# Nanobody replacements against an SRPBCC domain-containing protein

The target was an SRPBCC domain-containing protein from Geobacteraceae.

Target sequence: MAELTTEITLDAPVERIWQLLTDFGLYPEWNPLFTKATGPVNPGERFDLVVKLPGMDPFPIKPVLQEAEPKSRLSWQSSMISSVVLSWTFCYELHCLSSERLRITQRSLFKGLLSPLFTFAMKKPVTDGMNSLNDALKRWGEKGNVSCMKC

Starting nanobody, numbered sequentially along the chain: EVQLVESGGRLVRTGGSLRLSCAASGFTDDDYVIGWFRQAPGKEREVVAAILESADTTTHASFVKGRFTISRDNAKNTVYLQMNSLKPEDTAVYYCAAFDLRPSRGRPFPTYWGQGTQVTVSS

Modelled complex:
């Protein structure tokens, strides 16, 4: 089992970030790592997700949502080759620091016999993709002075 | 197109040794994980060992540790499975597989399989 982790602190209320993460229909507008998501945000149910890792073509997966604890945790798991060979679990963890400030931890967990080889080869593109997601959360989630902008 | 052809499967006695070969062709500039899988009658296919092409990093299933060794000959584009101390439980069809680490729109990590080679270990 191998784990990749990123962390960022945002000046945003947790409610806004939770809305961004759970509104799958808006992913194409802001999310550089998960460029499309469709389906229910219900634990135990499958949904469709398109993953775009830096330097690679986008690819579809059909993960099962594992957890959707409001304003706290959102996670899913997908078989990448088959369930016993390689699986990927992705998790957002939200930690309130104040009413207007939170810390977000992203975790990518690879399990299965091939996970050490995949993690060795894929560490950089997965970490870079997770960091791109962090940058997008900062840009789209922090609304301070941007509330005055018109589109 | 990636093509994988296994060879070397045969009948051997318990305690014997056997070397399987996987001739690989059609690889691109992409990076691949190349592995050996096996499937005994009535059982699910399982990973035996695998090697990451770019770094010669290997993994082996716990049930074969110390008995089987995966290796590669870059000059011949061939991956080997050296199988020692064979047991009747090792009887299976052995498959070579390659997993392209560059995903494509149709599927994550395109996968290519050989046709398999039979290994039978007698008492």
């Amino acid at each position: 089992m191998a784990e990749l982790t990123t962390e960022i602190t945002l000046d945003a209320p947790v409610e806004r970030i939770w809305q961004l993460l759970t509104d799958f229909g808006l992913y194409p507008e802001w999310n550089p790592l998960f460029t499309k998501a469709t389906g229910p945000v219900n634990p135990g149910e499958r949904f469709d997700l398109v993953v775009k890792l830096p330097g690679m073509d986008p690819f579809p997966i059909k993960p099962v949502l594992q957890e959707a604890e409001p304003k706290s945790r959102l996670s899913w798991q997908s078989s990448m080759i088959s369930s016993v060979v390689l699986s990927w679990t992705f998790c957002y963890e939200l930690h309130c620091l104040s009413s207007e400030r939170l810390r977000i931890t992203q975790r990518s967990l690879f399990k299965g016999l091939l996970s050490p080889l995949f993690t060795f080869a894929m560490k950089k593109p997965v970490t870079d993709g997770m960091n791109s997601l962090n940058d997008a959360l900062k840009r789209w989630g922090e609304k301070g002075n941007v509330s005055c902008m018109k589109c | 197109e990636v093509q994988l052809v296994e060879s070397g499967g045969r009948l051997v006695r318990t305690g014997g040794s056997l070397r399987l070969s996987c001739a690989a062709s059609g690889f691109t500039d992409d990076d691949y994980v190349i592995g050996w899988f096996r499937q005994a009658p009535g059982k699910e296919r399982e990973v035996v060992a695998a090697i990451l092409e770019s770094a010669d990093t290997t993994t082996h299933a716990s049930f074969v540790k110390g008995r089987f060794t995966i290796s590669r000959d870059n000059a011949k584009n061939t991956v080997y499975l050296q199988m020692n101390s064979l047991k009747p439980e090792d009887t299976a069809v052995y498959y070579c597989a390659a997993f392209d680490l560059r995903p494509s729109r149709g599927r994550p990590f395109p996968t290519y399989w050989g046709q398999g080679t039979q290994v039978t270990v007698s008492s």

All structures and effects on binding came from computation, not experiment.

## Step 1: A55L and R107M

The A55L/R107M variant seemed, in the predictions, to bind far less strongly than the starting design, which remained the incumbent. In the binder, A55 in CDR2 had rested against target F120, while R107 in CDR3 had grazed target F59 and P60. The variant could not be placed reliably, and neither replacement could be blamed alone.

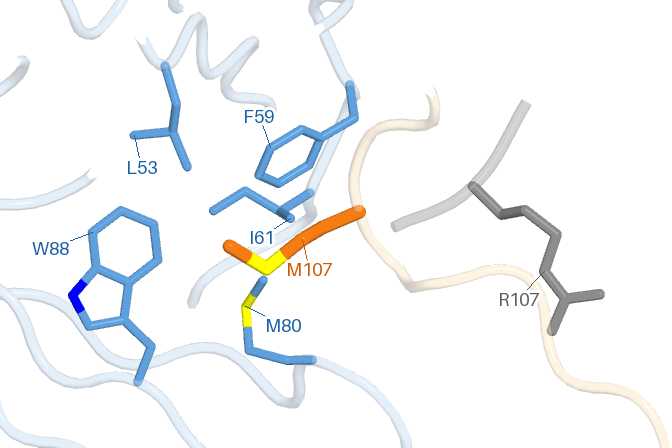
R107M overlaid on the earlier pose near target F59, I61 and M80, with the old side chain gray, the new one orange and target residues blue. Here and below, any dashes link polar atoms that lie close in one sampled model; the discussion ignores those that don't recur across predictions.

## Step 2: S104G

Against the incumbent, S104G lost heavily on predicted binding. S104 in CDR3 had only brushed target P58, F59 and P60, and the variant had no dependable pose. Such light contacts did not explain the loss, although glycine may have made the loop too flexible.

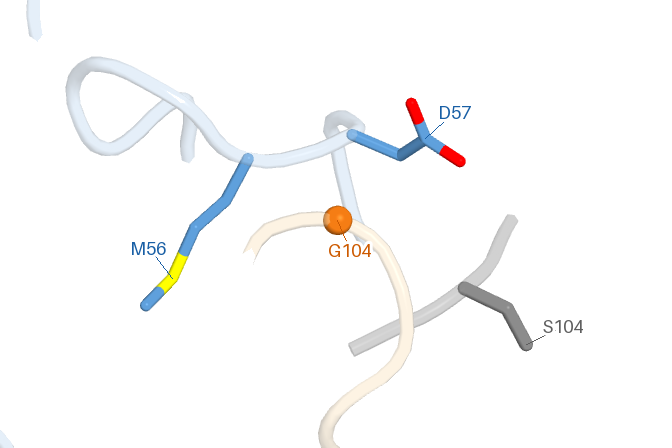
S104G overlaid on the earlier pose, with target M56 and D57.

## Step 3: T57L

The predicted consequence of T57L was greatly strengthened binding, and the variant became the incumbent. Threonine at this CDR2 position had packed against target L117, whereas leucine reached both L117 and F120 in the same helical region. Elsewhere, binder V33 traded target L114 for F118, binder F109 gained target L86, and binder R102 lost its hydrogen bond to the target G55 backbone. Leucine's longer reach or different branching may have fitted the site better.

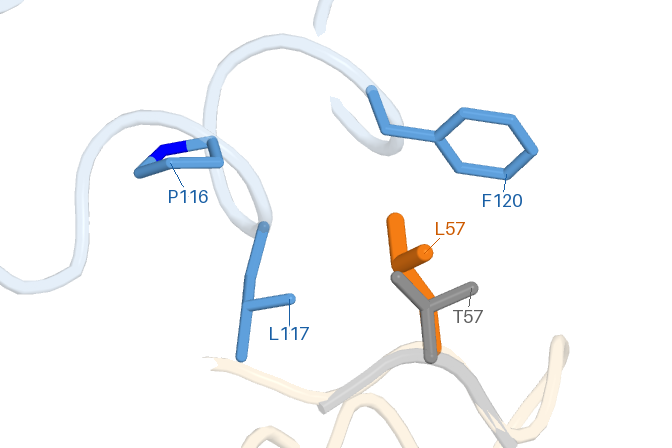
T57L beside target P116, L117 and F120.

## Step 4: R105G and F109L

R105G and F109L were evaluated together for binding, and the computed call was favorable, so both CDR3 replacements were carried forward. Binder R105 had made no stable contact, whereas G105 formed a backbone-to-backbone hydrogen bond with target G55. Binder F109 had lain against target M80, L86 and F118, while L109 met target F59.

The pose shifted. Framework F37 gained target I81 and V85, and framework V47 gained V85. Binder P103 lost target M56 and F59, and binder P108 lost target M80. The benefit could not be assigned to either replacement alone.

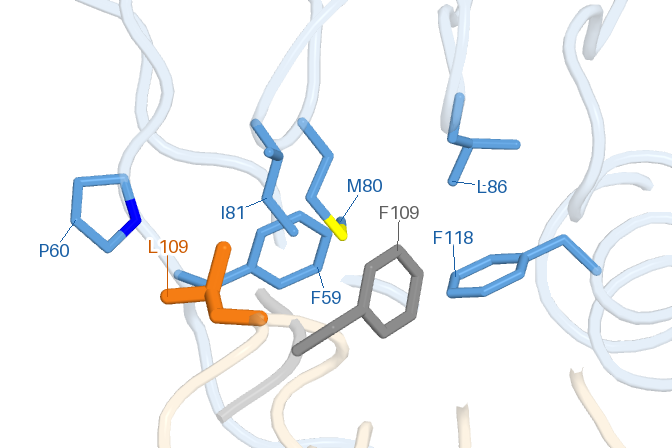
F109L among target F59, M80, I81, L86 and F118.

## Step 5: R107F

Prediction: R107F in the binder greatly weakened binding relative to the incumbent. R107 had by now settled against target D57 and formed a hydrogen bond to the target P58 backbone. Phenylalanine met target F59 instead. Binder L101 lost target A121 and M122, among other rearrangements. An aromatic contact apparently could not substitute for arginine's hydrogen bond or its positive charge beside an aspartate.

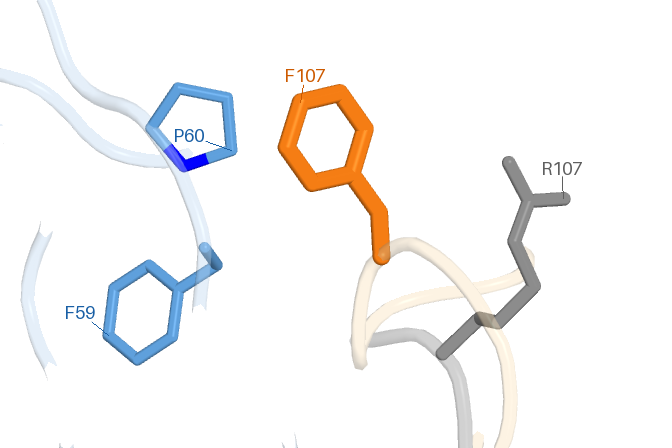
R107F near target F59 and P60, with the old binder overlaid on the new pose.

## Step 6: T58V

The T58V variant seemed, as modelled, to bind about as strongly as the incumbent and was not adopted. Both of these similarly shaped side chains only skimmed target L117, suggesting that the hydroxyl at this CDR2 position contributed little.

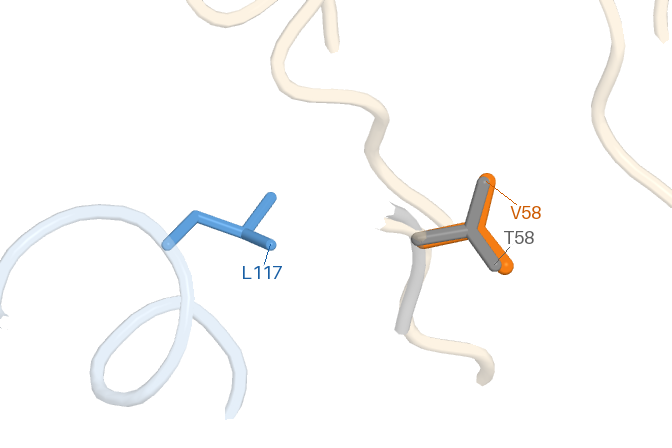
T58V beside target L117.

## Step 7: I51A and S104D

Against the incumbent, I51A with S104D lost by a wide margin on predicted binding. Binder I51 in CDR2 had made only glancing contact with target L117, as had binder S104 with target G55. No reliable pose emerged. Lost support for CDR2 or a new charge in CDR3 could have been responsible, but the pairing left this unresolved.

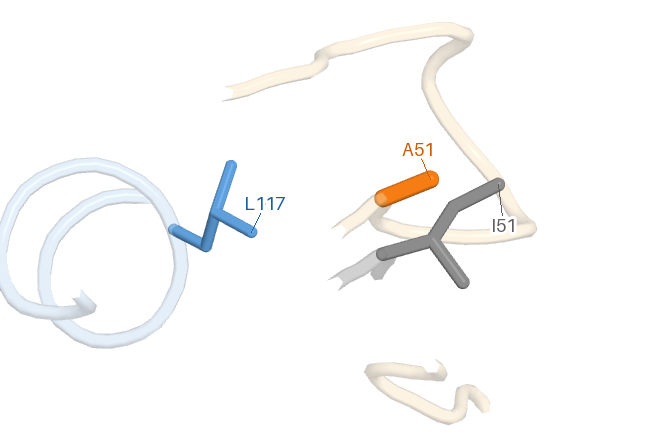
I51A beside target L117.

## Step 8: F99I

The computed consequence of F99I was strengthened binding, making this variant the incumbent. F99 in CDR3 had contacted target M80, L114 and F118, while isoleucine sat against target I81. Binder V33 recovered target L114, binder P103 recovered target M56, and binder R102 again hydrogen-bonded to the target G55 backbone. Binder F37 lost target I81 and V85, and binder L101 lost target F118. The smaller side chain may have let the surrounding loops seat better.

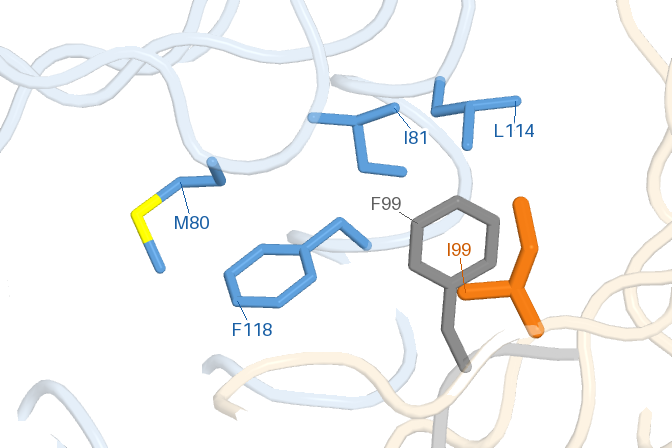
F99I among target M80, I81, L114 and F118.

## Step 9: V33E

V33E was evaluated against the incumbent, and the predicted effect on binding was strongly unfavorable. V33 in CDR1 had nestled against target L114 and L117, and the variant could not be positioned with confidence. Burying a carboxylate against these leucines would probably have been costly.

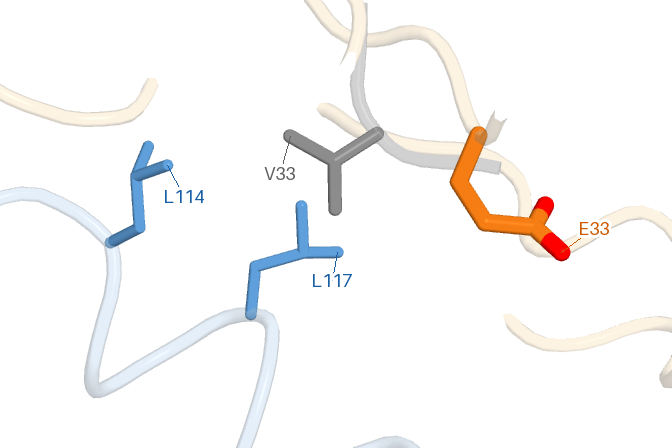
V33E beside target L114 and L117.

## Step 10: L57W

Modelled result: L57W in the binder sharply weakened binding compared with the incumbent. L57 had bridged target L117 and F120, whereas tryptophan yielded no trustworthy pose. Its indole ring was plausibly too bulky for the space beside the helix.

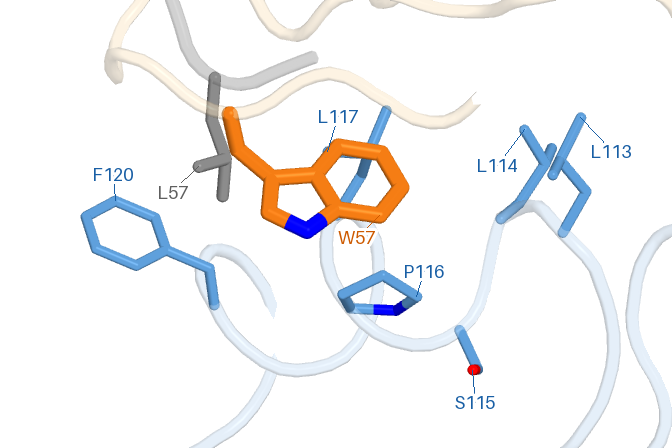
L57W overlaid on the earlier pose, with target L113, P116, L117 and F120.

## Step 11: L57N

The L57N variant appeared, by computation, to bind about as strongly as the incumbent, which kept its leucine. Asparagine only grazed target L117 and F120, so hydrophobic packing alone could not explain the gain in step 3. Leucine and asparagine have similar shapes and lack threonine's beta branch, which may have mattered more, although the binder had also changed elsewhere since then.

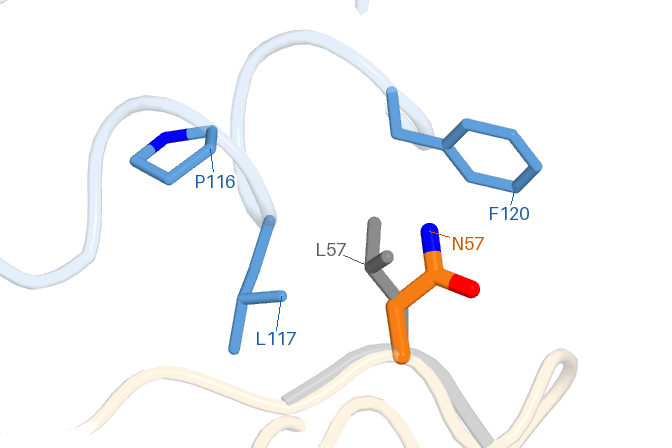
L57N beside target P116, L117 and F120.

## Step 12: A50V

Against the incumbent, A50V lost badly on computed binding. A50 in CDR2 had lightly touched target L114 and L117, and the variant found no convincing pose. Those slight contacts may have concealed a tight space with no room for valine's extra methyl groups.

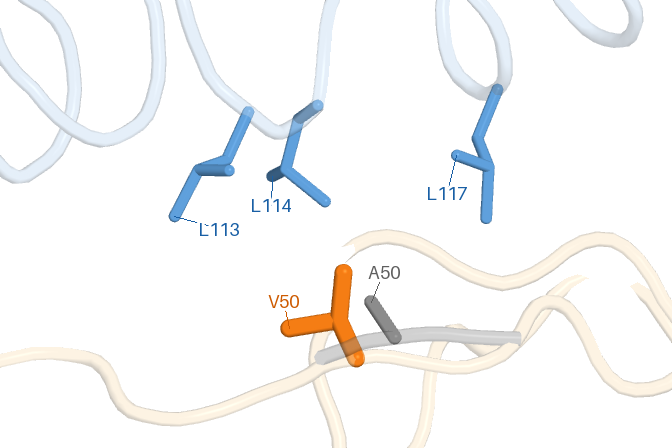
A50V near target L113, L114 and L117.

## Step 13: V33G

The expected consequence of V33G was much weaker binding than the incumbent's. Glycine removed the side chain that had met target L114 and L117, and the complex could not be modelled reliably. Lost hydrophobic packing was a likely cause, perhaps along with a looser CDR1.

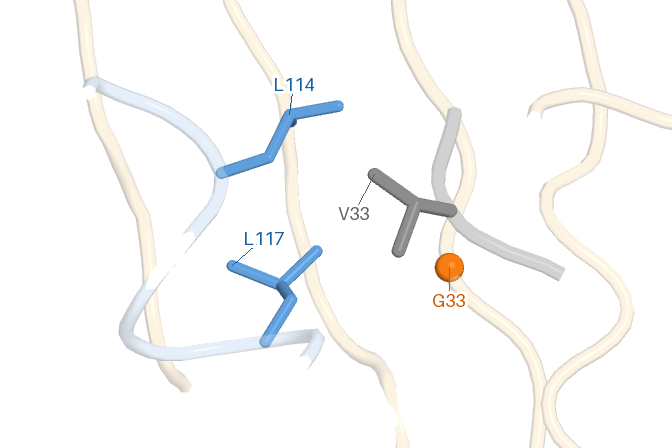
V33G beside target L114 and L117.

## Step 14: V33L

V33L was assessed for binding against the incumbent, and the computed call was unfavorable, though less so than for glutamate or glycine. Leucine kept valine's contacts with target L114 and L117, and binder L101 regained target F118. The contacts did not account for the decline, but the compact valine may have fitted with less strain.

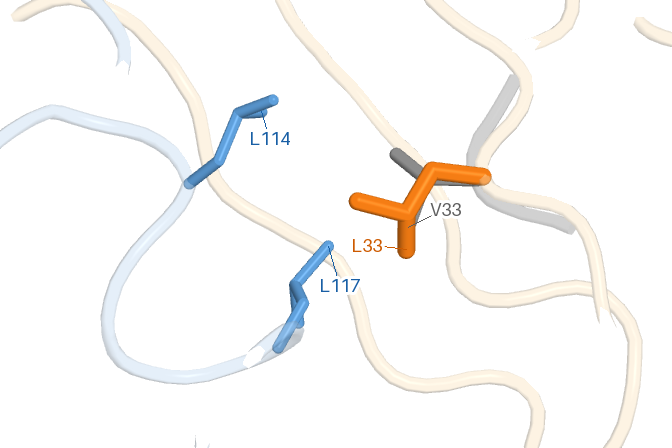
V33L beside target L114 and L117.

## Step 15: P108H

Prediction: P108H in the binder left binding far weaker than the incumbent's. Histidine retained this CDR3 proline's contacts with target F59 and M80 and added a hydrogen bond to the M80 backbone. Nothing in those contacts explained the loss. Proline's rigid ring may have been holding the loop in a useful shape.

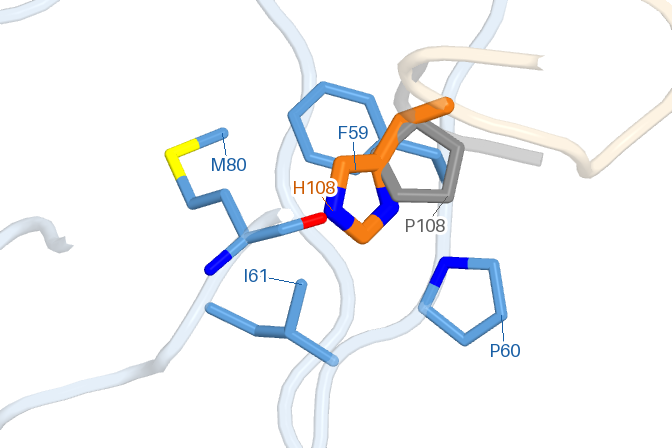
P108H among target F59, P60, I61 and M80.

## The design with T57L, F99I, R105G and F109L

The best design carried these four replacements and ranked far above the start in predicted binding, with a confidently modelled interface.

Final sequence: EVQLVESGGRLVRTGGSLRLSCAASGFTDDDYVIGWFRQAPGKEREVVAAILESADLTTHASFVKGRFTISRDNAKNTVYLQMNSLKPEDTAVYYCAAIDLRPSGGRPLPTYWGQGTQVTVSS

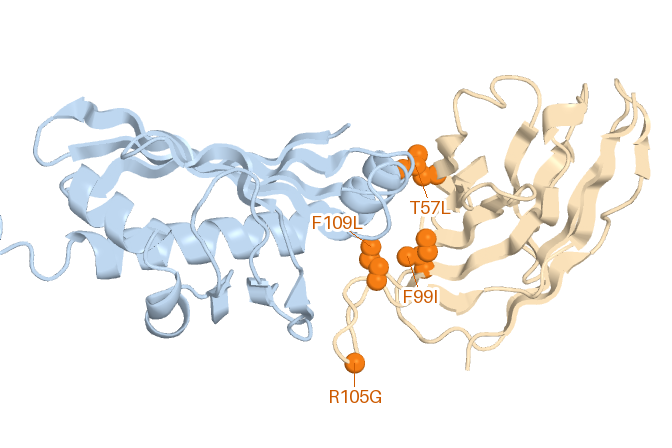
The final complex, with the target pale blue, the binder pale orange and the T57L, F99I, R105G and F109L replacements as orange spheres.

## What the predictions favored against this target

The predictions favored a mainly hydrophobic interface. Binder V33, L52, A55, L57 and T59 covered the largely helical patch of target L113, L114, L117, F120 and A121, while framework V47 met target V85 and L113. In CDR3, I99, P103, P108 and L109 covered target M56, F59, M80, I81 and F118. Binder T59 and R102 added hydrogen bonds to the backbones of target L113 and G55, respectively.

Among the binder positions varied, the models preferred compact valine at 33, small alanine at 50, medium-sized leucine or asparagine at 57, and isoleucine over phenylalanine at 99. Position 58 accepted threonine or valine. G105 and L109 were favored as a pair, alongside the original S104, R107 and P108.

The predictions argued against a negative charge, a missing side chain or extra length at binder position 33, added bulk at 50 and tryptophan at 57. In CDR3 they disfavored glycine at 104, phenylalanine at 107 and histidine at 108. Side-chain fit and loop shape appeared to matter more than added contacts.